The target is the ERCC4 domain-containing protein from Staphylothermus marinus.

Target sequence: MGFCDYIVSVDEYFVGVERKTPSDFANSVIDNRVFNQAYMLSIIFPRSYILIEGFMFEAQAFSNFPRRAYIGALVSLSLKTAPHGQRGSVSIISVETKSDVITFLELLNKQLEEKDFTNL

Starting minibinder: EEYYVWFSKYNDNIFVVFSPDKNALEKFLNYLKKKPKSKLAKKLIKVFEKADKVDLKKLKKLLQ

Predicted starting complex, target first:
């Protein structure tokens, strides 16, 4: 239940990562919290991720949130979080396990290092 | 490849900075002070002023 749980950094380029369970994602869609969170990330970071850790069926099981609504929220959020003026990008990505979250952070850092982001 | 990790637990939530730069936390705090003052920026400054440096093995345990 954090808000911007992880920061990945290369050469003063900072990427924010907000981790959510599928149930928390669903609940945050219902109460519009996720859209406010995406906005706040976009103000601080040139690039951010909403990282969903878990499986879509968990939103149905624990939040009574239909698959169509879940997919619709993913589509809607991706359209609304594209780069816009002076705000940073916010991407949505899903991984299955906590170990996958660590792998995501390591690969994100490595791939940022392999690209010249000092002059982005 | 050497990575540095800073960990903070704030109001039962975990927060992590992950970077190959040993000075990343200090640089991140300075960066936040230059951004528009927002609720998130103010929170992240408070969170990471108390952060502990940990290695990746310990981070994996703390996340479990």
């Amino acid at each position: 239940m954090g808000f911007c749980d992880y920061i990945v950094s290369v050469d003063e380029y900072f990427v924010g990562v907000e981790r959510k369970t599928p149930s928390d994602f669903a609940n945050s869609v219902i109460d519009n919290r996720v859209f406010n969170q995406a906005y706040m990330l976009s103000i601080i970071f040139p690039r951010s991720y909403i990282l969903i850790e878990g499986f879509m069926f968990e939103a149905q099981a624990f939040s009574n949130f239909p698959r169509r609504a879940y997919i619709g929220a993913l589509v809607s959020l991706s359209l609304k979080t594209a780069p816009h003026g002076q705000r940073g990008s916010v991407s949505i990505i899903s991984v299955e396990t906590k170990s996958d979250v660590i792998t995501f952070l390591e690969l994100l850092n490595k791939q940022l290092e392999e690209k010249d982001f000092t002059n982005l | 490849e050497e990575y540095y990790v800073w960990f903070s637990k704030y109001n039962d939530n975990i927060f992590v900075v992950f970077s190959p730069d040993k000075n990343a936390l200090e640089k991140f705090l300075n960066y936040l002070k230059k951004k528009p003052k927002s609720k998130l920026a103010k929170k992240l400054i408070k969170v990471f002023e108390k952060a502990d440096k940990v290695d990746l093995k310990k981070l994996k345990k703390l996340l479990q």

All structures and binding effects here come from computation, not measurement.

The L56Y mutant is predicted to bind more strongly than the starting binder and becomes the working design. In helix 3, leucine only grazes target E106, whereas tyrosine rests against it and donates a hydrogen bond, a plausible match for a carboxylate. The backbone of binder F18 also gains a hydrogen bond to target N109.

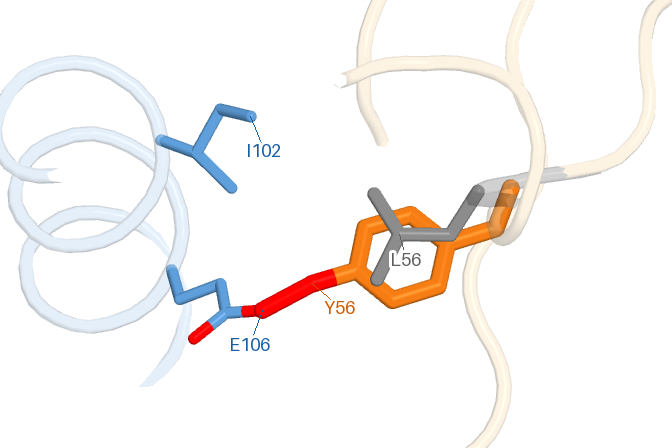
L56Y beside target I102 and E106, with the old side chain gray, the new one orange and target residues blue. These views use one predicted model apiece and draw its polar contacts as dashes; some don't hold up in repeat predictions, and the text doesn't count them.

F18E/A24F is predicted to weaken binding severely and is dropped. Binder F18, in strand 2, pairs its backbone with target I7 and S9 and packs against L105, E106 and N109, while binder A24, in helix 1, just brushes target S9 and F14. The mutant cannot be placed reliably, so buried charge and crowding are only possible explanations.

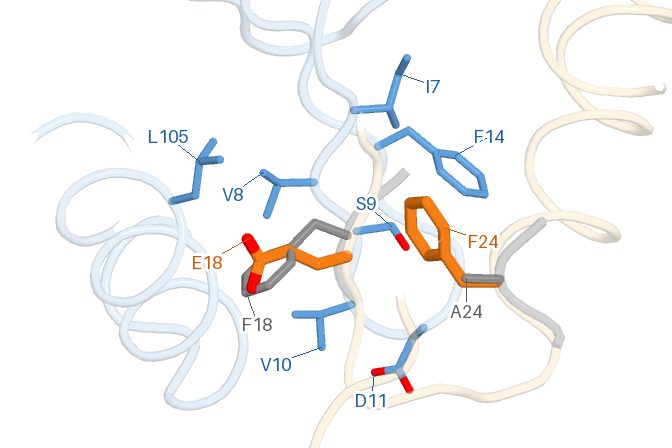
F18E/A24F overlaid on the earlier pose, near target I7 through D11, F14 and L105.

Against the target, Y3F/F18M/K35R likely does about as well as the working design, which stays. Binder F3 adds contact with target E106, and M18 keeps the strand pairing but stops packing against target N109. Loop residue R35 trades contact with target I44 for a hydrogen bond to the I43 backbone. These changes may be minor or may cancel.

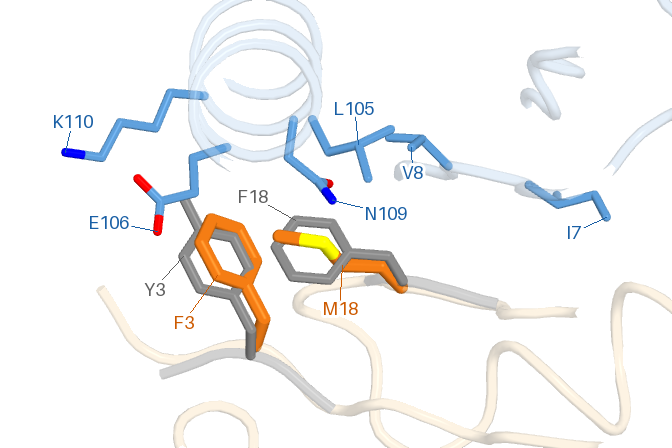
F18M and Y3F among target I7, V8, L105, E106, N109 and K110.

The V16D/F28M mutant is expected to bind far less strongly and is discarded. No dependable bound arrangement emerges. Binder V16 normally pairs with target D5 and I7 and leans on Y6, while binder F28 covers target I7, F14 and F45. Aspartate, charged and poor at forming strands, is a reasonable suspect, but methionine could contribute.

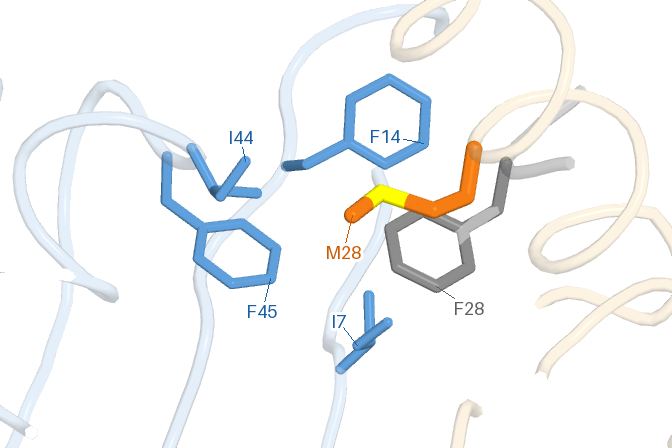
F28M with target I7, F14, I44 and F45.

F28L/L63V is expected to improve binding, and both swaps are kept. In helix 1, L28 retains target I7 and F14 but lets go of F45. In helix 3, V63 touches target Y6 and I102 as leucine did, and binder L59 now reaches I102 too. The contacts don't show which swap helps.

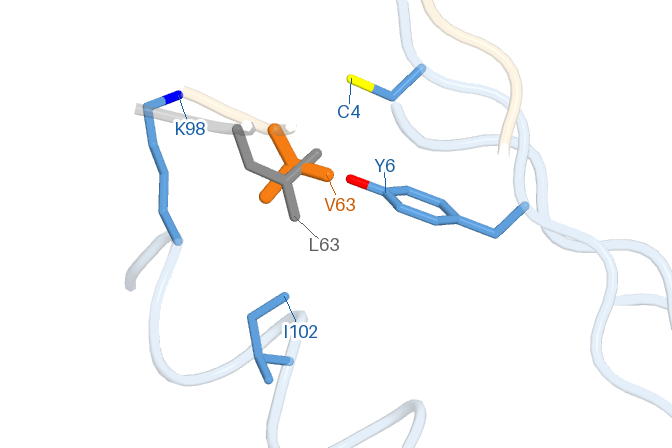
L63V with target C4, Y6, K98 and I102.

I45A likely fares far worse than the working design and is left out. Binder I45, in helix 2, has no lasting contact with the target, yet the mutant finds no convincing way to dock. Perhaps the isoleucine supports the binder's own fold, and alanine leaves a cavity.

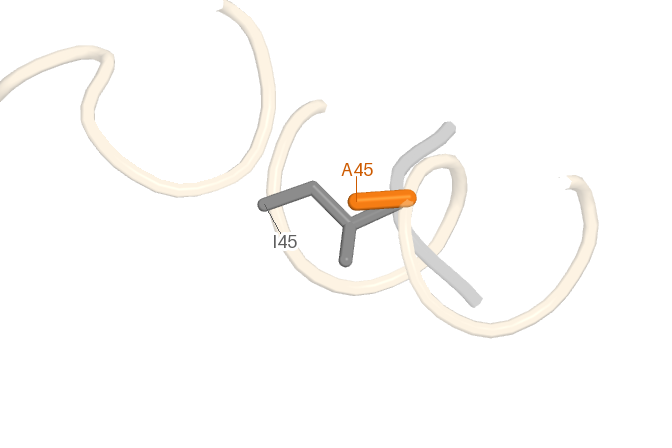
I45A overlaid on the earlier pose, with no target residue near enough to draw.

The P20S/D21R/L40D mutant is computed to bind much more strongly, and all three swaps carry forward. In the loop after strand 2, proline merely rests on target E113, whereas S20 hydrogen-bonds to both N109 and E113. R21 replaces an acid lying near target D11 and forms salt bridges with D11 and E113. In helix 2, D40 gives up target L41 and I44 and touches F3 and M40. Turning repulsion into attraction is an appealing explanation, though the swaps' shares can't be separated here.

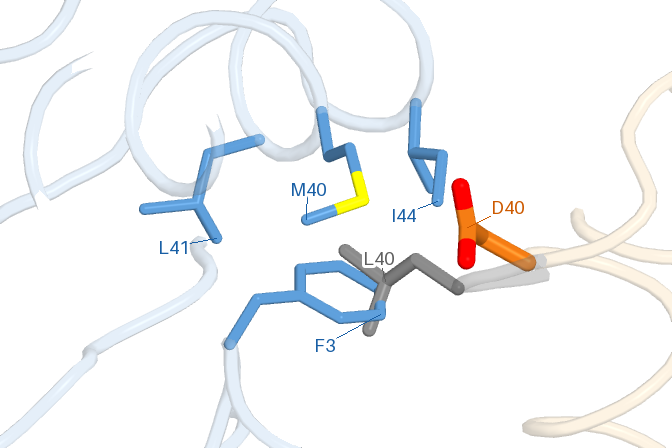
L40D with target F3, M40, L41 and I44.

K27R/Q64R has essentially no predicted effect on binding and is not adopted. R27, in helix 1, keeps contact with target D11 and F14 and adds a hydrogen bond to the D11 backbone. Terminal R64 loses target K98 and approaches the positive charge of target R19, possibly offsetting that bond.

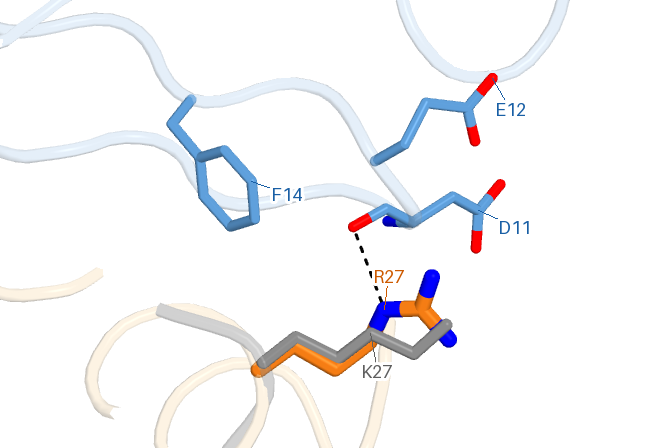
K27R with target D11, E12 and F14.

R21V/L44M likely falls far short of the working design and is rejected. Valine still touches target V10 but cannot form the salt bridges to D11 and E113. In helix 2, M44 keeps target F3 and exchanges M1 and F45 for I44. The lost charge pairing looks costly, although the repacking may matter too.

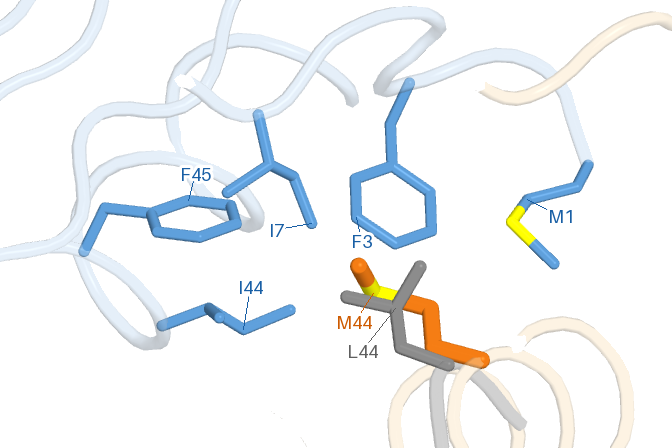
L44M with target M1, F3, I7, I44 and F45.

The L28G mutant is predicted to bind less strongly, so leucine stays. Glycine has no side chain to lay against target I7 and F14. Binder L32 and F48 pick up contact with target F14, but apparently that does not make up for uncovering this hydrophobic patch.

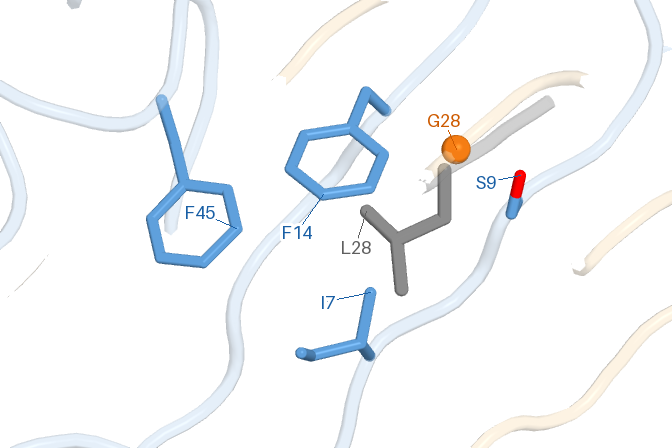
L28G with target I7, S9, F14 and F45.

V16K/L44W sharply weakens modelled binding and is set aside. There is no trustworthy placement to inspect. Lysine brings charge to the paired strand beside target Y6, and tryptophan may be too bulky for the space leucine fills against target M1, F3 and F45. Either could be responsible.

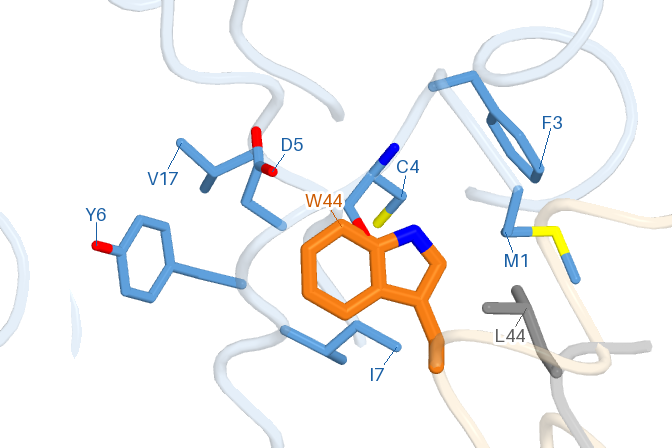
L44W overlaid on the earlier pose, near target M1, F3 through I7, and V17.

Compared with the working design, Y3F/V16D/Y31K likely does much worse and goes no further. Its position on the target is unresolved. Y31K removes the helix 1 tyrosine that lies on target F14 and hydrogen-bonds to the I44 backbone. Y3F was tolerated in another combination, while charge at binder position 16 again accompanies a large loss, though never as a lone swap.

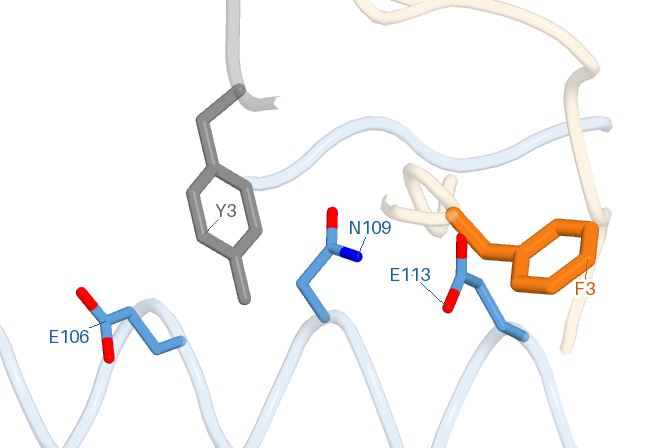
Y3F overlaid on the earlier pose, near target E106, N109 and E113.

The I14E/Q64M mutant is expected to bind about as strongly, leaving the working design unchanged. Binder position 14, in strand 2, hardly meets target D5 with either side chain, and M64 rests on target K98 just as glutamine does. Both positions seem peripheral.

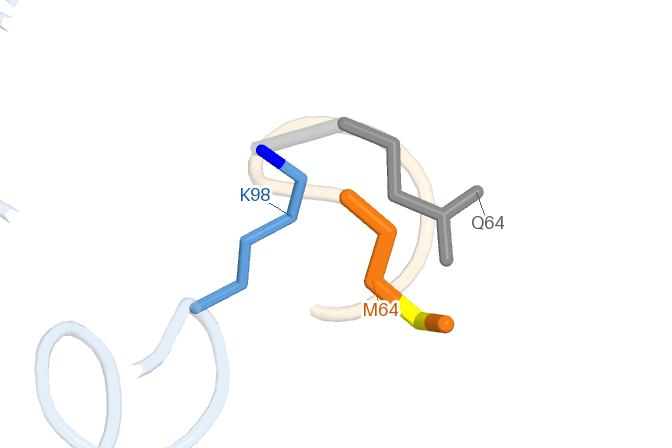
Q64M beside target K98.

S20T is computed to weaken binding, so serine is retained. Threonine keeps the hydrogen bond to target E113 but loses those to N109, and neighbouring binder R21 stops packing against target V10 and E113. The extra methyl group may nudge this loop out of a close fit.

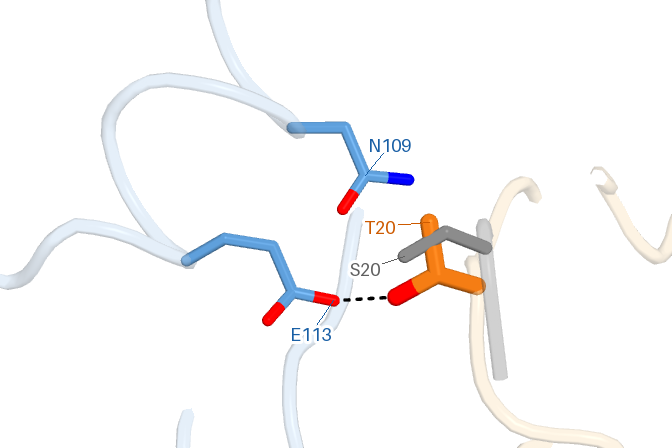
S20T with target N109 and E113.

F18H/K60I likely makes a far poorer interface than the working design and is abandoned. The binder shifts, and H18 only skims target S9, losing the strand pairing and the packing against L105, E106 and N109. In helix 3, I60 loses lysine's contact with target I102. Histidine may be too polar for its site, but neither swap is tested alone.

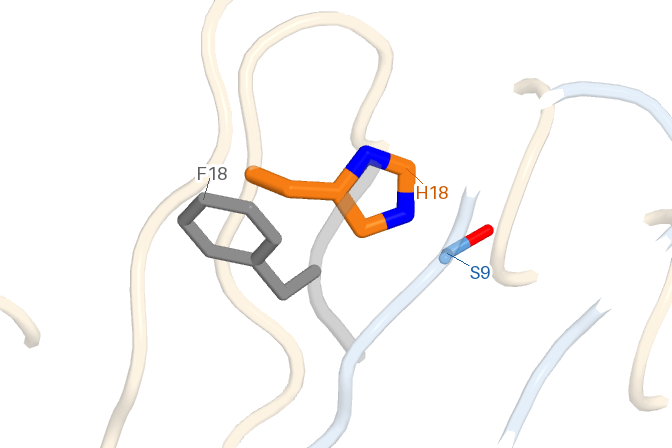
F18H near target S9, with the old binder overlaid on the new pose.

The L28F/V63I mutant is predicted to bind about as well as the working design and is not taken up. F28 regains target F45 and I63 adds target V101 and I102, but binder L44 and L59 lose F45 and I102 respectively. The larger side chains seem mostly to take over their neighbours' contacts.

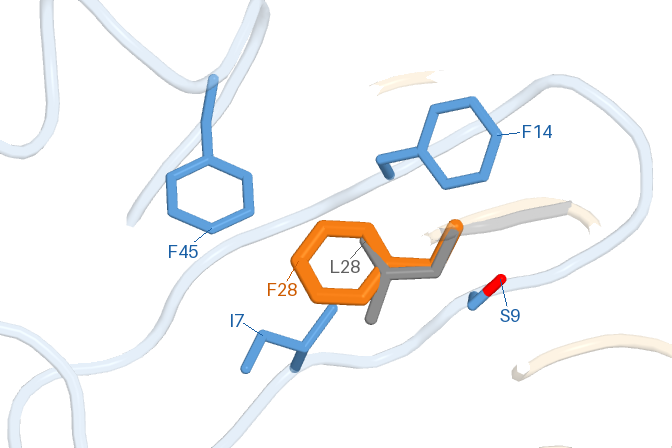
L28F with target I7, S9, F14 and F45.

V17L/S38N improves predicted binding, and both swaps are kept. In strand 2, L17 settles against target I7, and loop residue N38 settles against target I44, where the shorter side chains hardly reached. Binder Y56 also regains packing on target E106, and the V63 backbone bonds to target K98, although binder A24 loses target S9. Extra reach at either swapped position could explain the gain.

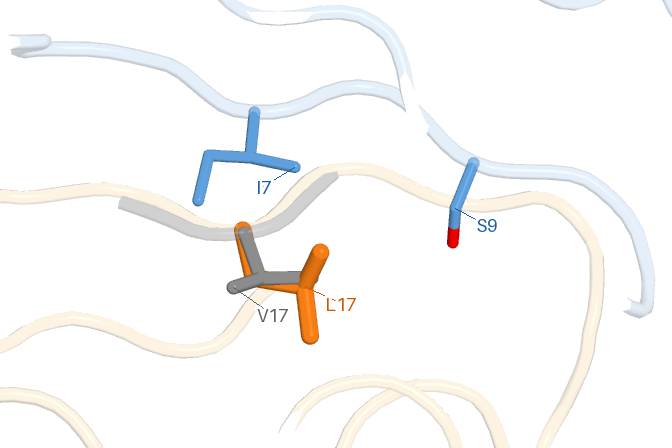
V17L with target I7 and S9.

The best design overall carries V17L/P20S/D21R/F28L/S38N/L40D/L56Y/L63V. Its interface is modelled confidently, and it is predicted to bind far better than the starting minibinder.

Final sequence: EEYYVWFSKYNDNIFVLFSSRKNALEKLLNYLKKKPKNKDAKKLIKVFEKADKVDYKKLKKLVQ

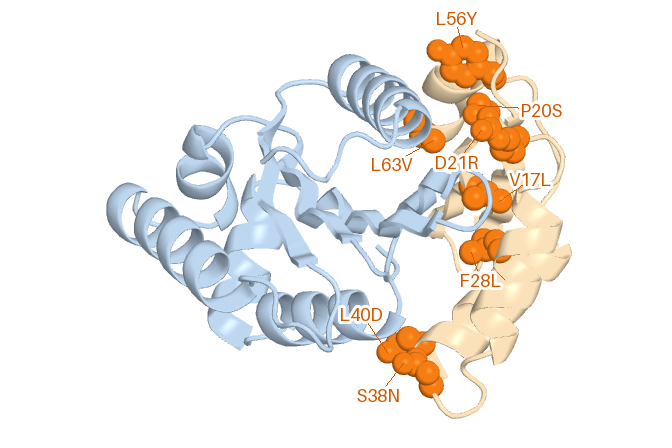
The whole final complex, with the target pale blue, the binder pale orange and side chains that differ from the start as orange spheres.

For this target, the predictions favor a binder strand paired with target D5, I7 and S9. That means valine at binder position 16 beside target Y6, and a large nonpolar residue at 18 against target L105, either phenylalanine or, in one combination, methionine. They also favor covering target I7 and F14 with hydrophobic side chains, with leucine or phenylalanine at binder position 28, joined in the best design by L17, Y31 and F48.

On the polar side, the favored binder has serine at 20 for target N109 and E113, arginine at 21 for target D11 and E113, and tyrosine at 56 for target E106. The single swaps argue against glycine at 28, threonine at 20 and alanine at 45, even though that last position makes no steady target contact. With less certainty, the combined swaps warn against charge at 16, polar residues at 18, and giving up binder R21 or L44.